Side chain replacements in a minibinder against a DUF7734 protein

The target is a DUF7734 domain-containing protein from Cyanophyceae.

Target sequence: MSPLQQLEAYSQQHPQEVLLVSARWLDGANREQEDCVMVFKGFSSSLMHSTAVDPDLPVLPTQAEILTIDRLASPYHPDQPQYLEQNLTWEGFVAQYLNIG

Starting binder: RNYEVIIAEIEIRDGKLYYDDIEIYTPNDPDDPKNGILIDEDNDIAFVRMVKDGDKITATIIIPQ

Computed backbone of the complex, before any changes:
């Protein structure tokens, strides 16, 4: 299960939260690419690149590194977002919310 | 996971993208639309996936249930 799939599963179980996910990777020309991905109620969408119409297809390439995860309260207000936590690392998010035990 | 799908045409007005007079929020250039979000009257999020085909922008709107 990819990191983004795990975040989608988390968001499905926490419909009161929106996640903003910052990611980067190197493309086939060794150029740095970035994306911001919004995750809500088990679905995600890229904000900077094309996302496949089929919501079951991957949003990020498999080599993408998650830089930060922000947790926001739903309802989402783009002009006044209500942050619960900002700048979590992937490892920090996993330890706090995914690895229970 | 459950979702509803709407297929719709997207209007460009004043450099912004609209579905049925609701603004689509996106960092993308409106002349090269890719993805966005819609926020309904209850502040729920729908995900918008857009494709430009000639003069026409068509969207698939994914509404999480």
């Amino acid at each position: 299960m990819s990191p983004l799939q795990q975040l989608e599963a988390y968001s499905q179980q926490h419909p009161q939260e929106v996640l903003l996910v910052s990611a980067r990777w190197l493309d086939g020309a060794n150029r740095e690419q970035e994306d911001c991905v919004m995750v809500f109620k088990g679905f995600s969408s890229s904000l900077m690149h094309s996302t496949a119409v089929d919501p079951d297809l991957p949003v990020l390439p498999t080599q993408a590194e998650i830089l930060t995860i922000d947790r926001l309260a739903s309802p989402y207000h783009p002009d006044q977002p209500q942050y619960l936590e900002q700048n979590l690392t992937w490892e920090g998010f996993v330890a706090q919310y995914l690895n229970i035990g | 996971r459950n979702y509803e799908v709407i297929i719709a045409e997207i209007e460009i007005r004043d450099g912004k993208l609209y579905y049925d007079d609701i603004e689509i929020y996106t960092p993308n250039d409106p002349d090269d639309p890719k993805n966005g979000i819609l926020i309904d009257e209850d502040n729920d999020i729908a995900f918008v996936r857009m494709v430009k085909d000639g003069d026409k922008i068509t969207a698939t709107i994914i509404i999480p249930q």

All structures and binding effects described here come from computation, not from measurement.

Q: With D32K+K34V, does the starting binder become less sticky toward the target?

A: No, it is predicted to become stickier. Binder loop residue K34 only grazes target S50, whereas valine packs against it. Position 32 has no steady contact before or after. The added packing may help, though neither replacement is tested alone. This variant becomes the parent sequence, the best design so far and the base for further replacements.

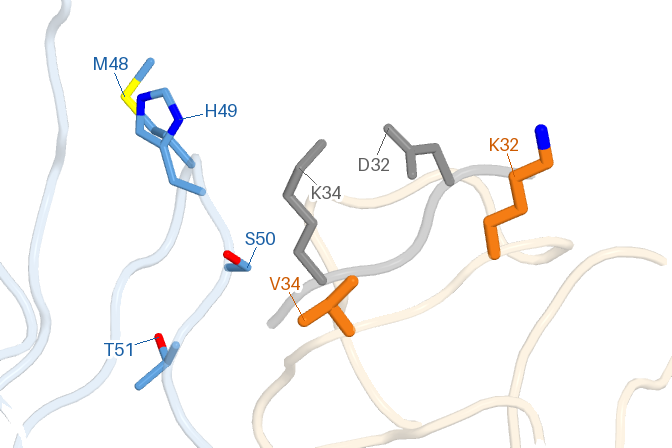
D32K+K34V near target M48, H49, S50 and T51, with old side chains gray, new ones orange and target residues blue. Here and below, any dashes link polar atoms that lie close in one sampled model; the text follows the consensus of the predictions, so the two can differ.

Q: What does I37F+T60W do to affinity for the target?

A: It leaves predicted affinity about the same. On binder strand 4, I37 touches target M38, and the larger phenylalanine also reaches target Y76 and P78. On strand 6, tryptophan loses the contact T60 makes with target V53. Gain and loss may cancel, and neither replacement is kept.

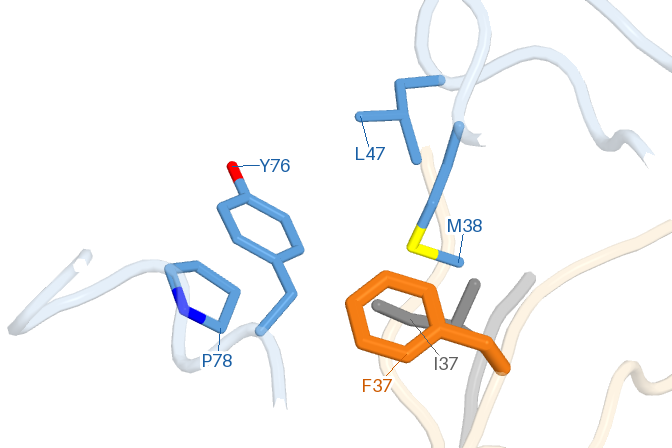
I37F beside target M38, L47, Y76 and P78.

Q: Does P27E+I37F make this a weaker binder?

A: No, a stronger one is predicted. Binder F37 extends from target M38 to L47, Y76 and P78, a largely nonpolar patch suited to an aromatic ring. In the binder loop, E27 keeps proline's contact with target L47 but gives up target M48. Fuller coverage of the patch plausibly helps, though the credit belongs to the pair. Both replacements enter the parent sequence.

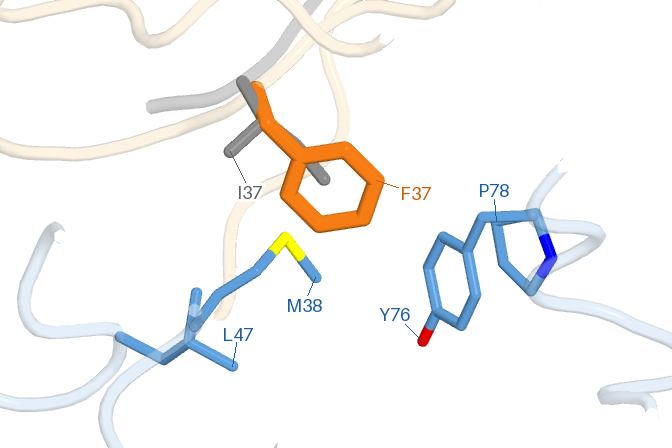
I37F among target M38, L47, Y76 and P78.

Q: Would N28D+T60W+I62F be expected to bind less well than the parent sequence?

A: Yes, much weaker binding is predicted. Binder loop position 28 loses a faint contact with target M48. On strand 6, W60 still meets target V53, and F62 rests on target V53 and P55 where isoleucine only brushes V53. These contacts do not explain so large a drop.

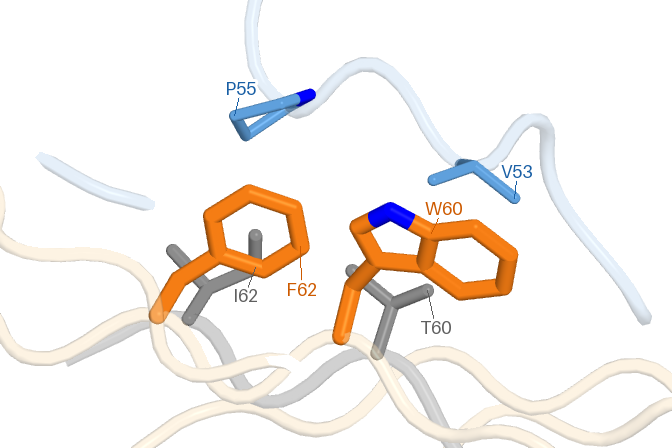
T60W+I62F beside target V53 and P55.

Q: Does N28V+F47I+P64F improve binding, or is it a liability?

A: It is predicted to be a serious liability, and no reliable bound arrangement emerges. In the parent sequence, N28 skims target M48, F47 on strand 5 lies against target M38, F40, F43 and S45, and P64 meets target K41 and F43. Removing a ring from such aromatic surroundings could be costly, as could enlarging the proline.

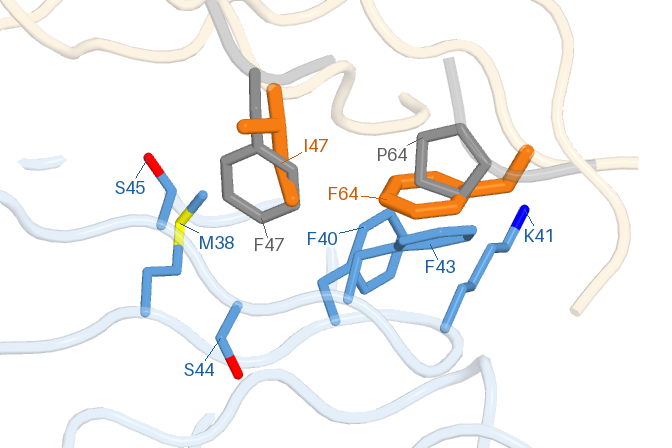
F47I+P64F with target M38, F40, K41, F43 and S45.

Q: Should I expect R1S+R49V to leave binding intact, or change it?

A: Expect a change for the worse. Binder R1 forms salt bridges with target E8 and D56 and hydrogen bonds to the target backbone at G42 and P55. Serine retains only the packing on target F43. At binder position 49, valine keeps target V53 but loses T51 and the hydrogen bonds to target S45 and A52. Losing these polar links probably explains the decline.

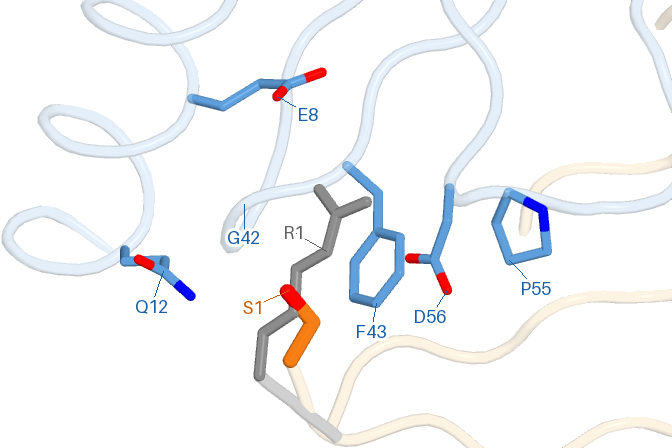
R1S near target E8, G42, F43, P55 and D56.

Q: With N2H+I45L, does the binder become less sticky?

A: Yes, it is modelled as less sticky. Binder position 2 stays in marginal contact with target F43. On strand 5, I45 sits against target V18, M38, F40 and Y76, while leucine misses Y76, and binder D44 also leaves target F40. Leucine is the same size but branches differently, so shape may matter here.

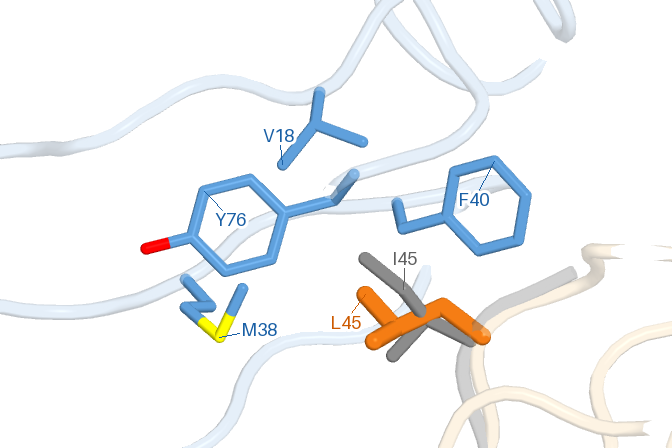
I45L among target V18, M38, F40 and Y76.

Q: What does R1W+N2V do to affinity?

A: It sharply reduces predicted affinity. On binder strand 1, tryptophan lies against target Q12 and F43 but forfeits arginine's backbone hydrogen bonds and its salt bridges to target E8 and D56. Binder V2, like asparagine, hardly reaches target F43. Aromatic bulk seems a poor substitute for positive charge beside these acids.

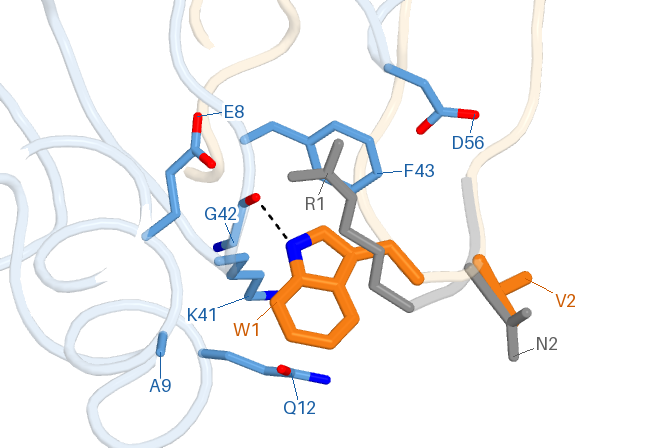
R1W+N2V near target E8, Q12, F43 and D56.

Q: Does I39T+I45Q make this a weaker binder?

A: No, computed binding is essentially unchanged. Binder position 39 trades packing on target Y76 and P78 for glancing contact with target P75 and H77. Binder Q45 loses target V18 and M38, but keeps F40 and Y76, adds P75 and hydrogen bonds to the Y76 backbone. That bond may offset the lost nonpolar contact. The parent sequence stays as it is.

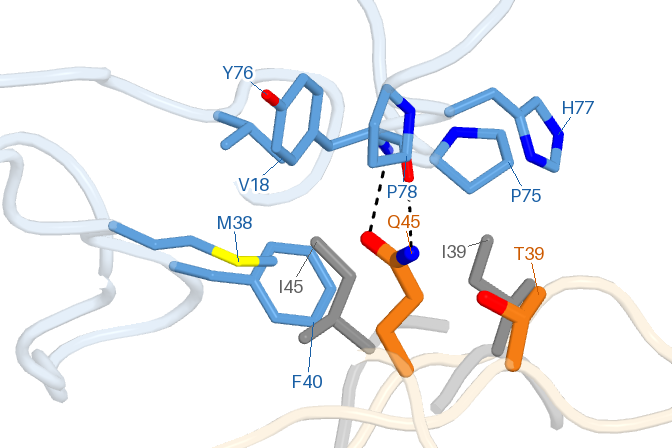
I39T+I45Q with target V18, M38, F40 and P75 through P78.

Q: Would N28E+N43D be expected to bind less well than the parent sequence?

A: Yes, weaker binding is expected. Binder E28 skims target L47 and H49 as well as M48, and binder D43 rests on target P75 just as asparagine does. The contacts offer no clear cause, although the added negative charges find no salt bridge partner on the target.

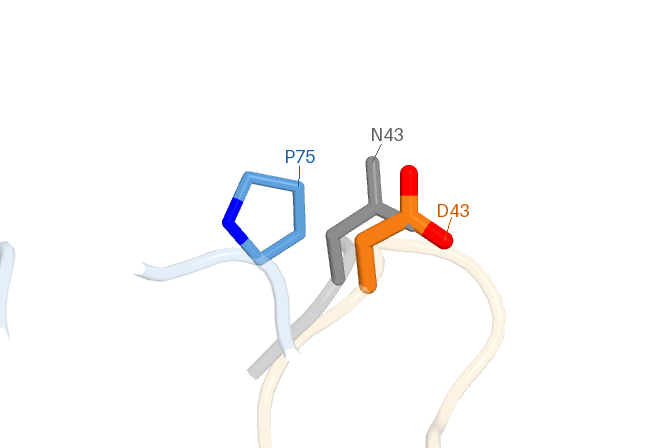
N43D beside target P75.

Q: Does R1K+V34M+T60W improve binding, or is it a liability?

A: It is a predicted liability. Binder positions 34 and 60 keep their respective partners, target S50 and V53. Binder K1 retains target F43 but makes none of arginine's salt bridges or backbone hydrogen bonds. Charge alone appears insufficient, perhaps because arginine's broad guanidinium group can bond in more directions than lysine's amine.

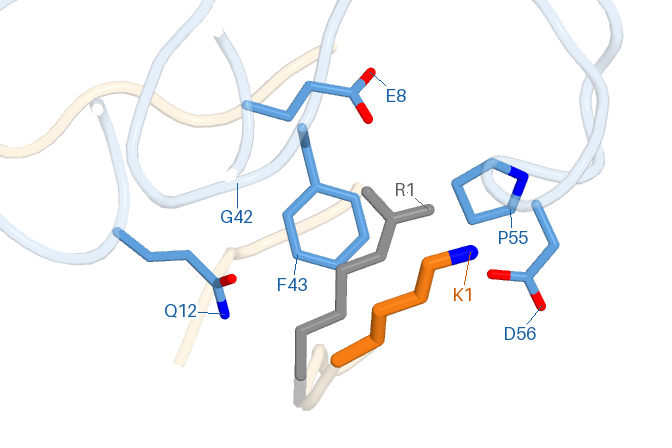
R1K near target E8, G42, F43, P55 and D56.

Q: Should I expect F37R+F47T to leave binding intact, or change it?

A: Expect a large change for the worse, with no trustworthy placement of the binder. In the parent sequence these rings share target M38 and between them cover target F40, F43, S45, L47, Y76 and P78. A charged side chain and a small polar one probably suit this mostly nonpolar surface poorly.

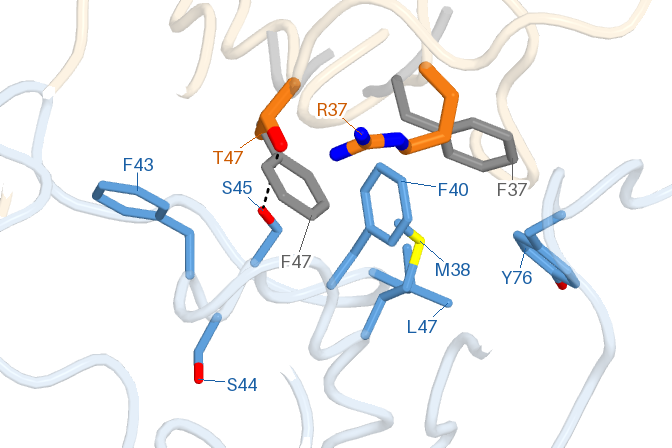
F37R+F47T with target M38, F40, F43, L47 and Y76.

Q: With N43G+M50F+T60W, does the binder become less sticky?

A: No, it is predicted to become far stickier. Binder G43 swaps asparagine's packing on target P75 for light contact along target S74, P75 and Y76. Binder position 50 has no steady target contact either way, and W60 meets target V53 as threonine does. The binder loop also changes partners: V34 moves from target S50 to M48 and H49, and binder N35 gains a hydrogen bond to target S45 while losing some to the target backbone.

The contacts do not readily explain the size of the gain. Glycine may ease the backbone geometry, or the new rings may steady the fold. All three replacements join the parent sequence.

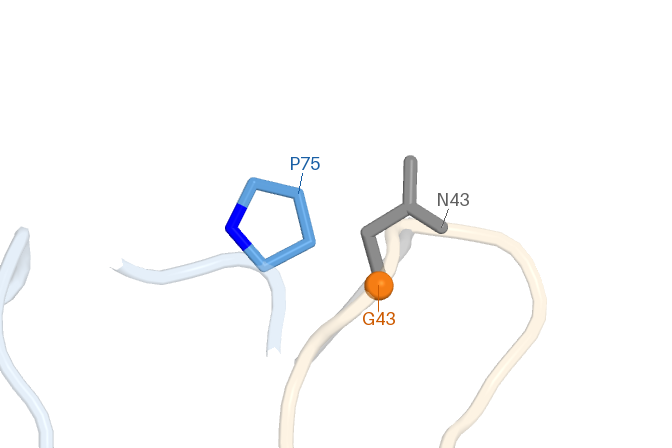
N43G beside target P75.

Q: What does N2S+V48T+W60I do to affinity?

A: It greatly reduces computed affinity. Binder S2 still grazes target F43, position 48 still lacks a steady contact, and I60 still meets target V53, so the direct contacts say little. However, binder V34 and N35 return to their earlier partners, which suggests an indirect effect on how the binder sits.

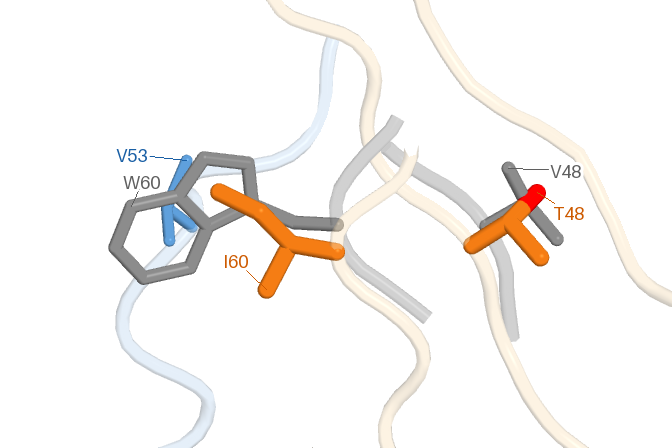
V48T+W60I with target V53.

Q: Does R1H+I45W+F47L make this a weaker binder?

A: Yes, it is predicted to be far weaker, and the bound structure is too uncertain to read. Histidine is short and mostly neutral, so it is unlikely to reproduce binder R1's salt bridges to target E8 and D56. Enlarging binder I45 while shrinking F47 may also spoil their shared fit on target M38 and F40.

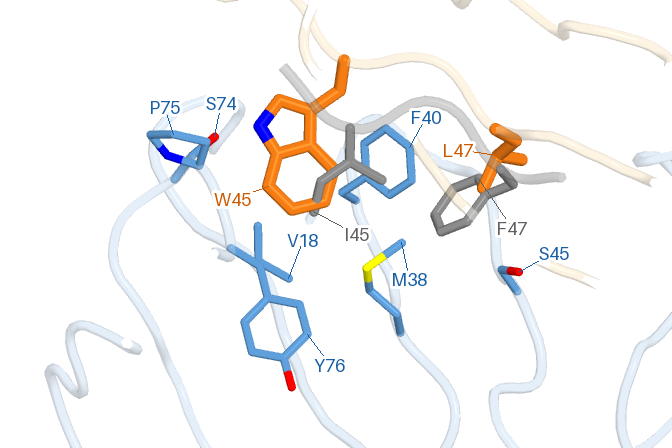
I45W+F47L with target V18, M38, F40, S45 and Y76.

Q: Would N2F+Y25L+R49Y be expected to bind less well than the parent sequence?

A: Yes, far weaker binding is predicted. Binder Y49 keeps a hydrogen bond to target S45 and lies against target A52 and V53, but lacks arginine's bonds to the target backbone at S44 and A52. Binder L25 scarcely reaches target P78, on which tyrosine rests, and position 2 remains peripheral. Lost bonds and looser packing may both contribute.

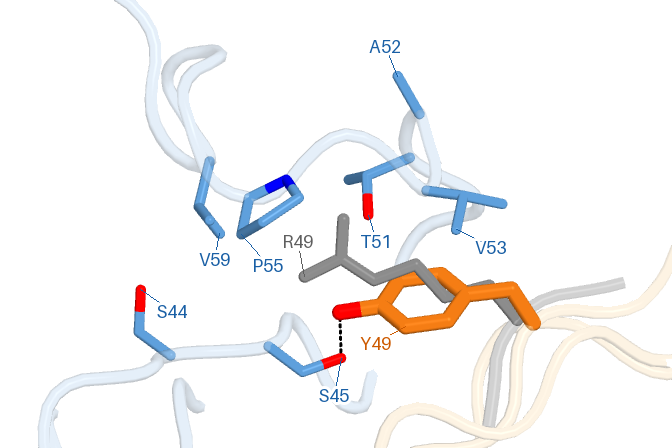
R49Y near target S44, S45, A52 and V53.

Q: Does D44S+P64K improve binding, or is it a liability?

A: It is modelled as a major liability, with no dependable complex. In the parent sequence, D44 touches target F40 and forms a salt bridge with target K41, while P64 sits against target K41 and F43. Removing the acid and adding a lysine nearby could turn attraction into repulsion.

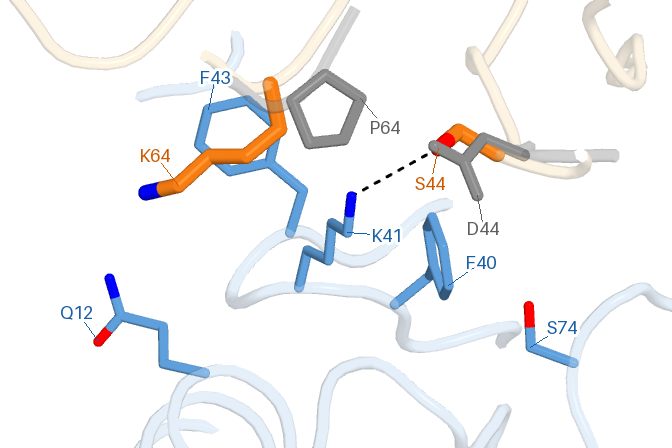
D44S+P64K with target F40, K41 and F43.

Q: Should I expect F37Y+R49K to leave binding intact, or change it?

A: Expect it to become much worse. Binder Y37 keeps target M38, L47 and Y76 but loses P78. Binder K49 retains target A52 and V53 and bonds to T51, yet drops the hydrogen bonds to target S44 and S45. Both replacements are conservative, so at least one site seems to demand a precise fit.

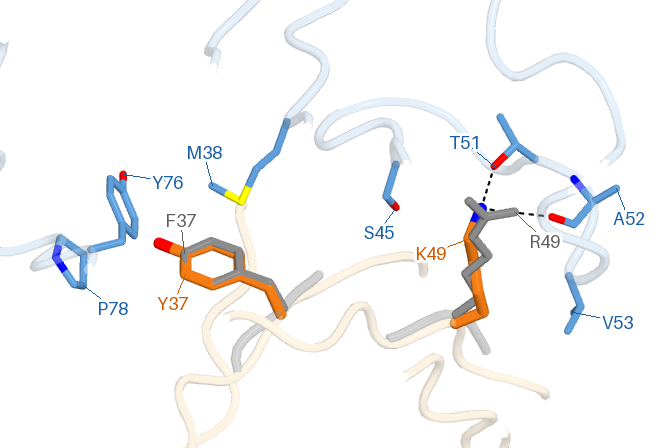
F37Y+R49K with target M38, S45, T51, A52, Y76 and P78.

Q: With P33N+N35H, does the binder become less sticky?

A: Yes, it is predicted to be much less sticky. Binder position 33 loses a slight touch on target S50. Binder H35 still hydrogen bonds to target H49 and T51, but loses asparagine's bond to target S45 and its packing on S46. Binder V34 and F37 shed contacts too. A bulkier histidine or the loss of proline's rigidity may unsettle the loop.

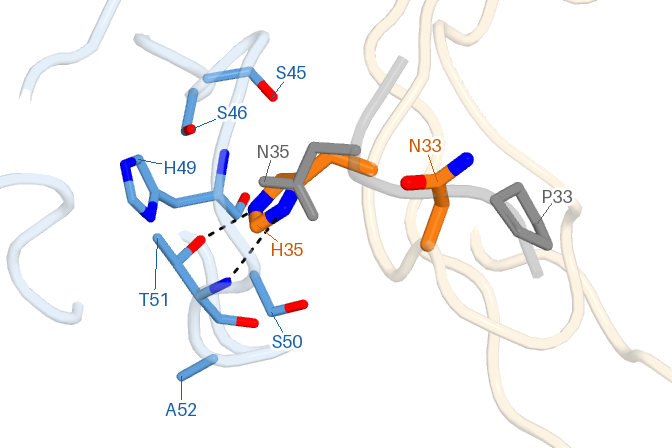
P33N+N35H near target S45, S46, H49, S50 and T51.

The best design overall carries P27E+D32K+K34V+I37F+N43G+M50F+T60W. It is predicted to bind far better than the starting binder, with a confidently modelled interface.

Final binder: RNYEVIIAEIEIRDGKLYYDDIEIYTENDPDKPVNGFLIDEDGDIAFVRFVKDGDKITAWIIIPQ

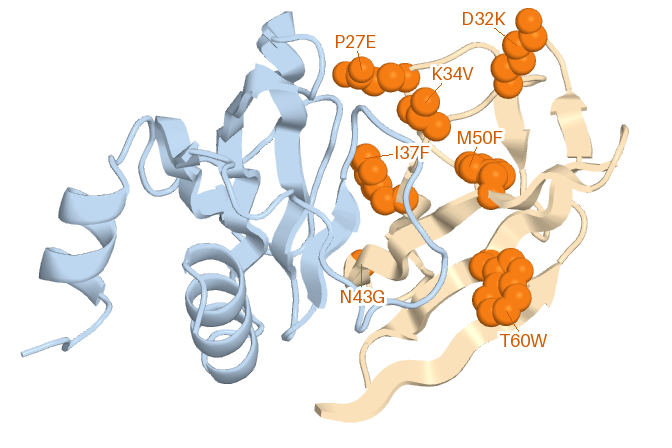
The whole final complex, with the target pale blue, the binder pale orange and side chains that differ from the start as orange spheres.

Against this target, the predictions favor a nonpolar center: phenylalanines at binder positions 37 and 47, with isoleucine at 45, covering target M38, F40, F43 and Y76. Glutamine at 45 is tolerated alongside I39T. Around that center they favor binder R1 for target E8 and D56, binder R49 for target S44, S45 and A52, and binder N35 for target S45, H49 and T51. They also favor binder D44 and P64 beside target K41, and the binder combination of G43, F50 and W60, although W60 brings no gain in other variants.

Because the replacements come in groups, each single preference is an inference. The predictions argue against removing the central rings or making them polar, adding acids at binder positions 28 and 43 together, and treating lysine as interchangeable with either interface arginine.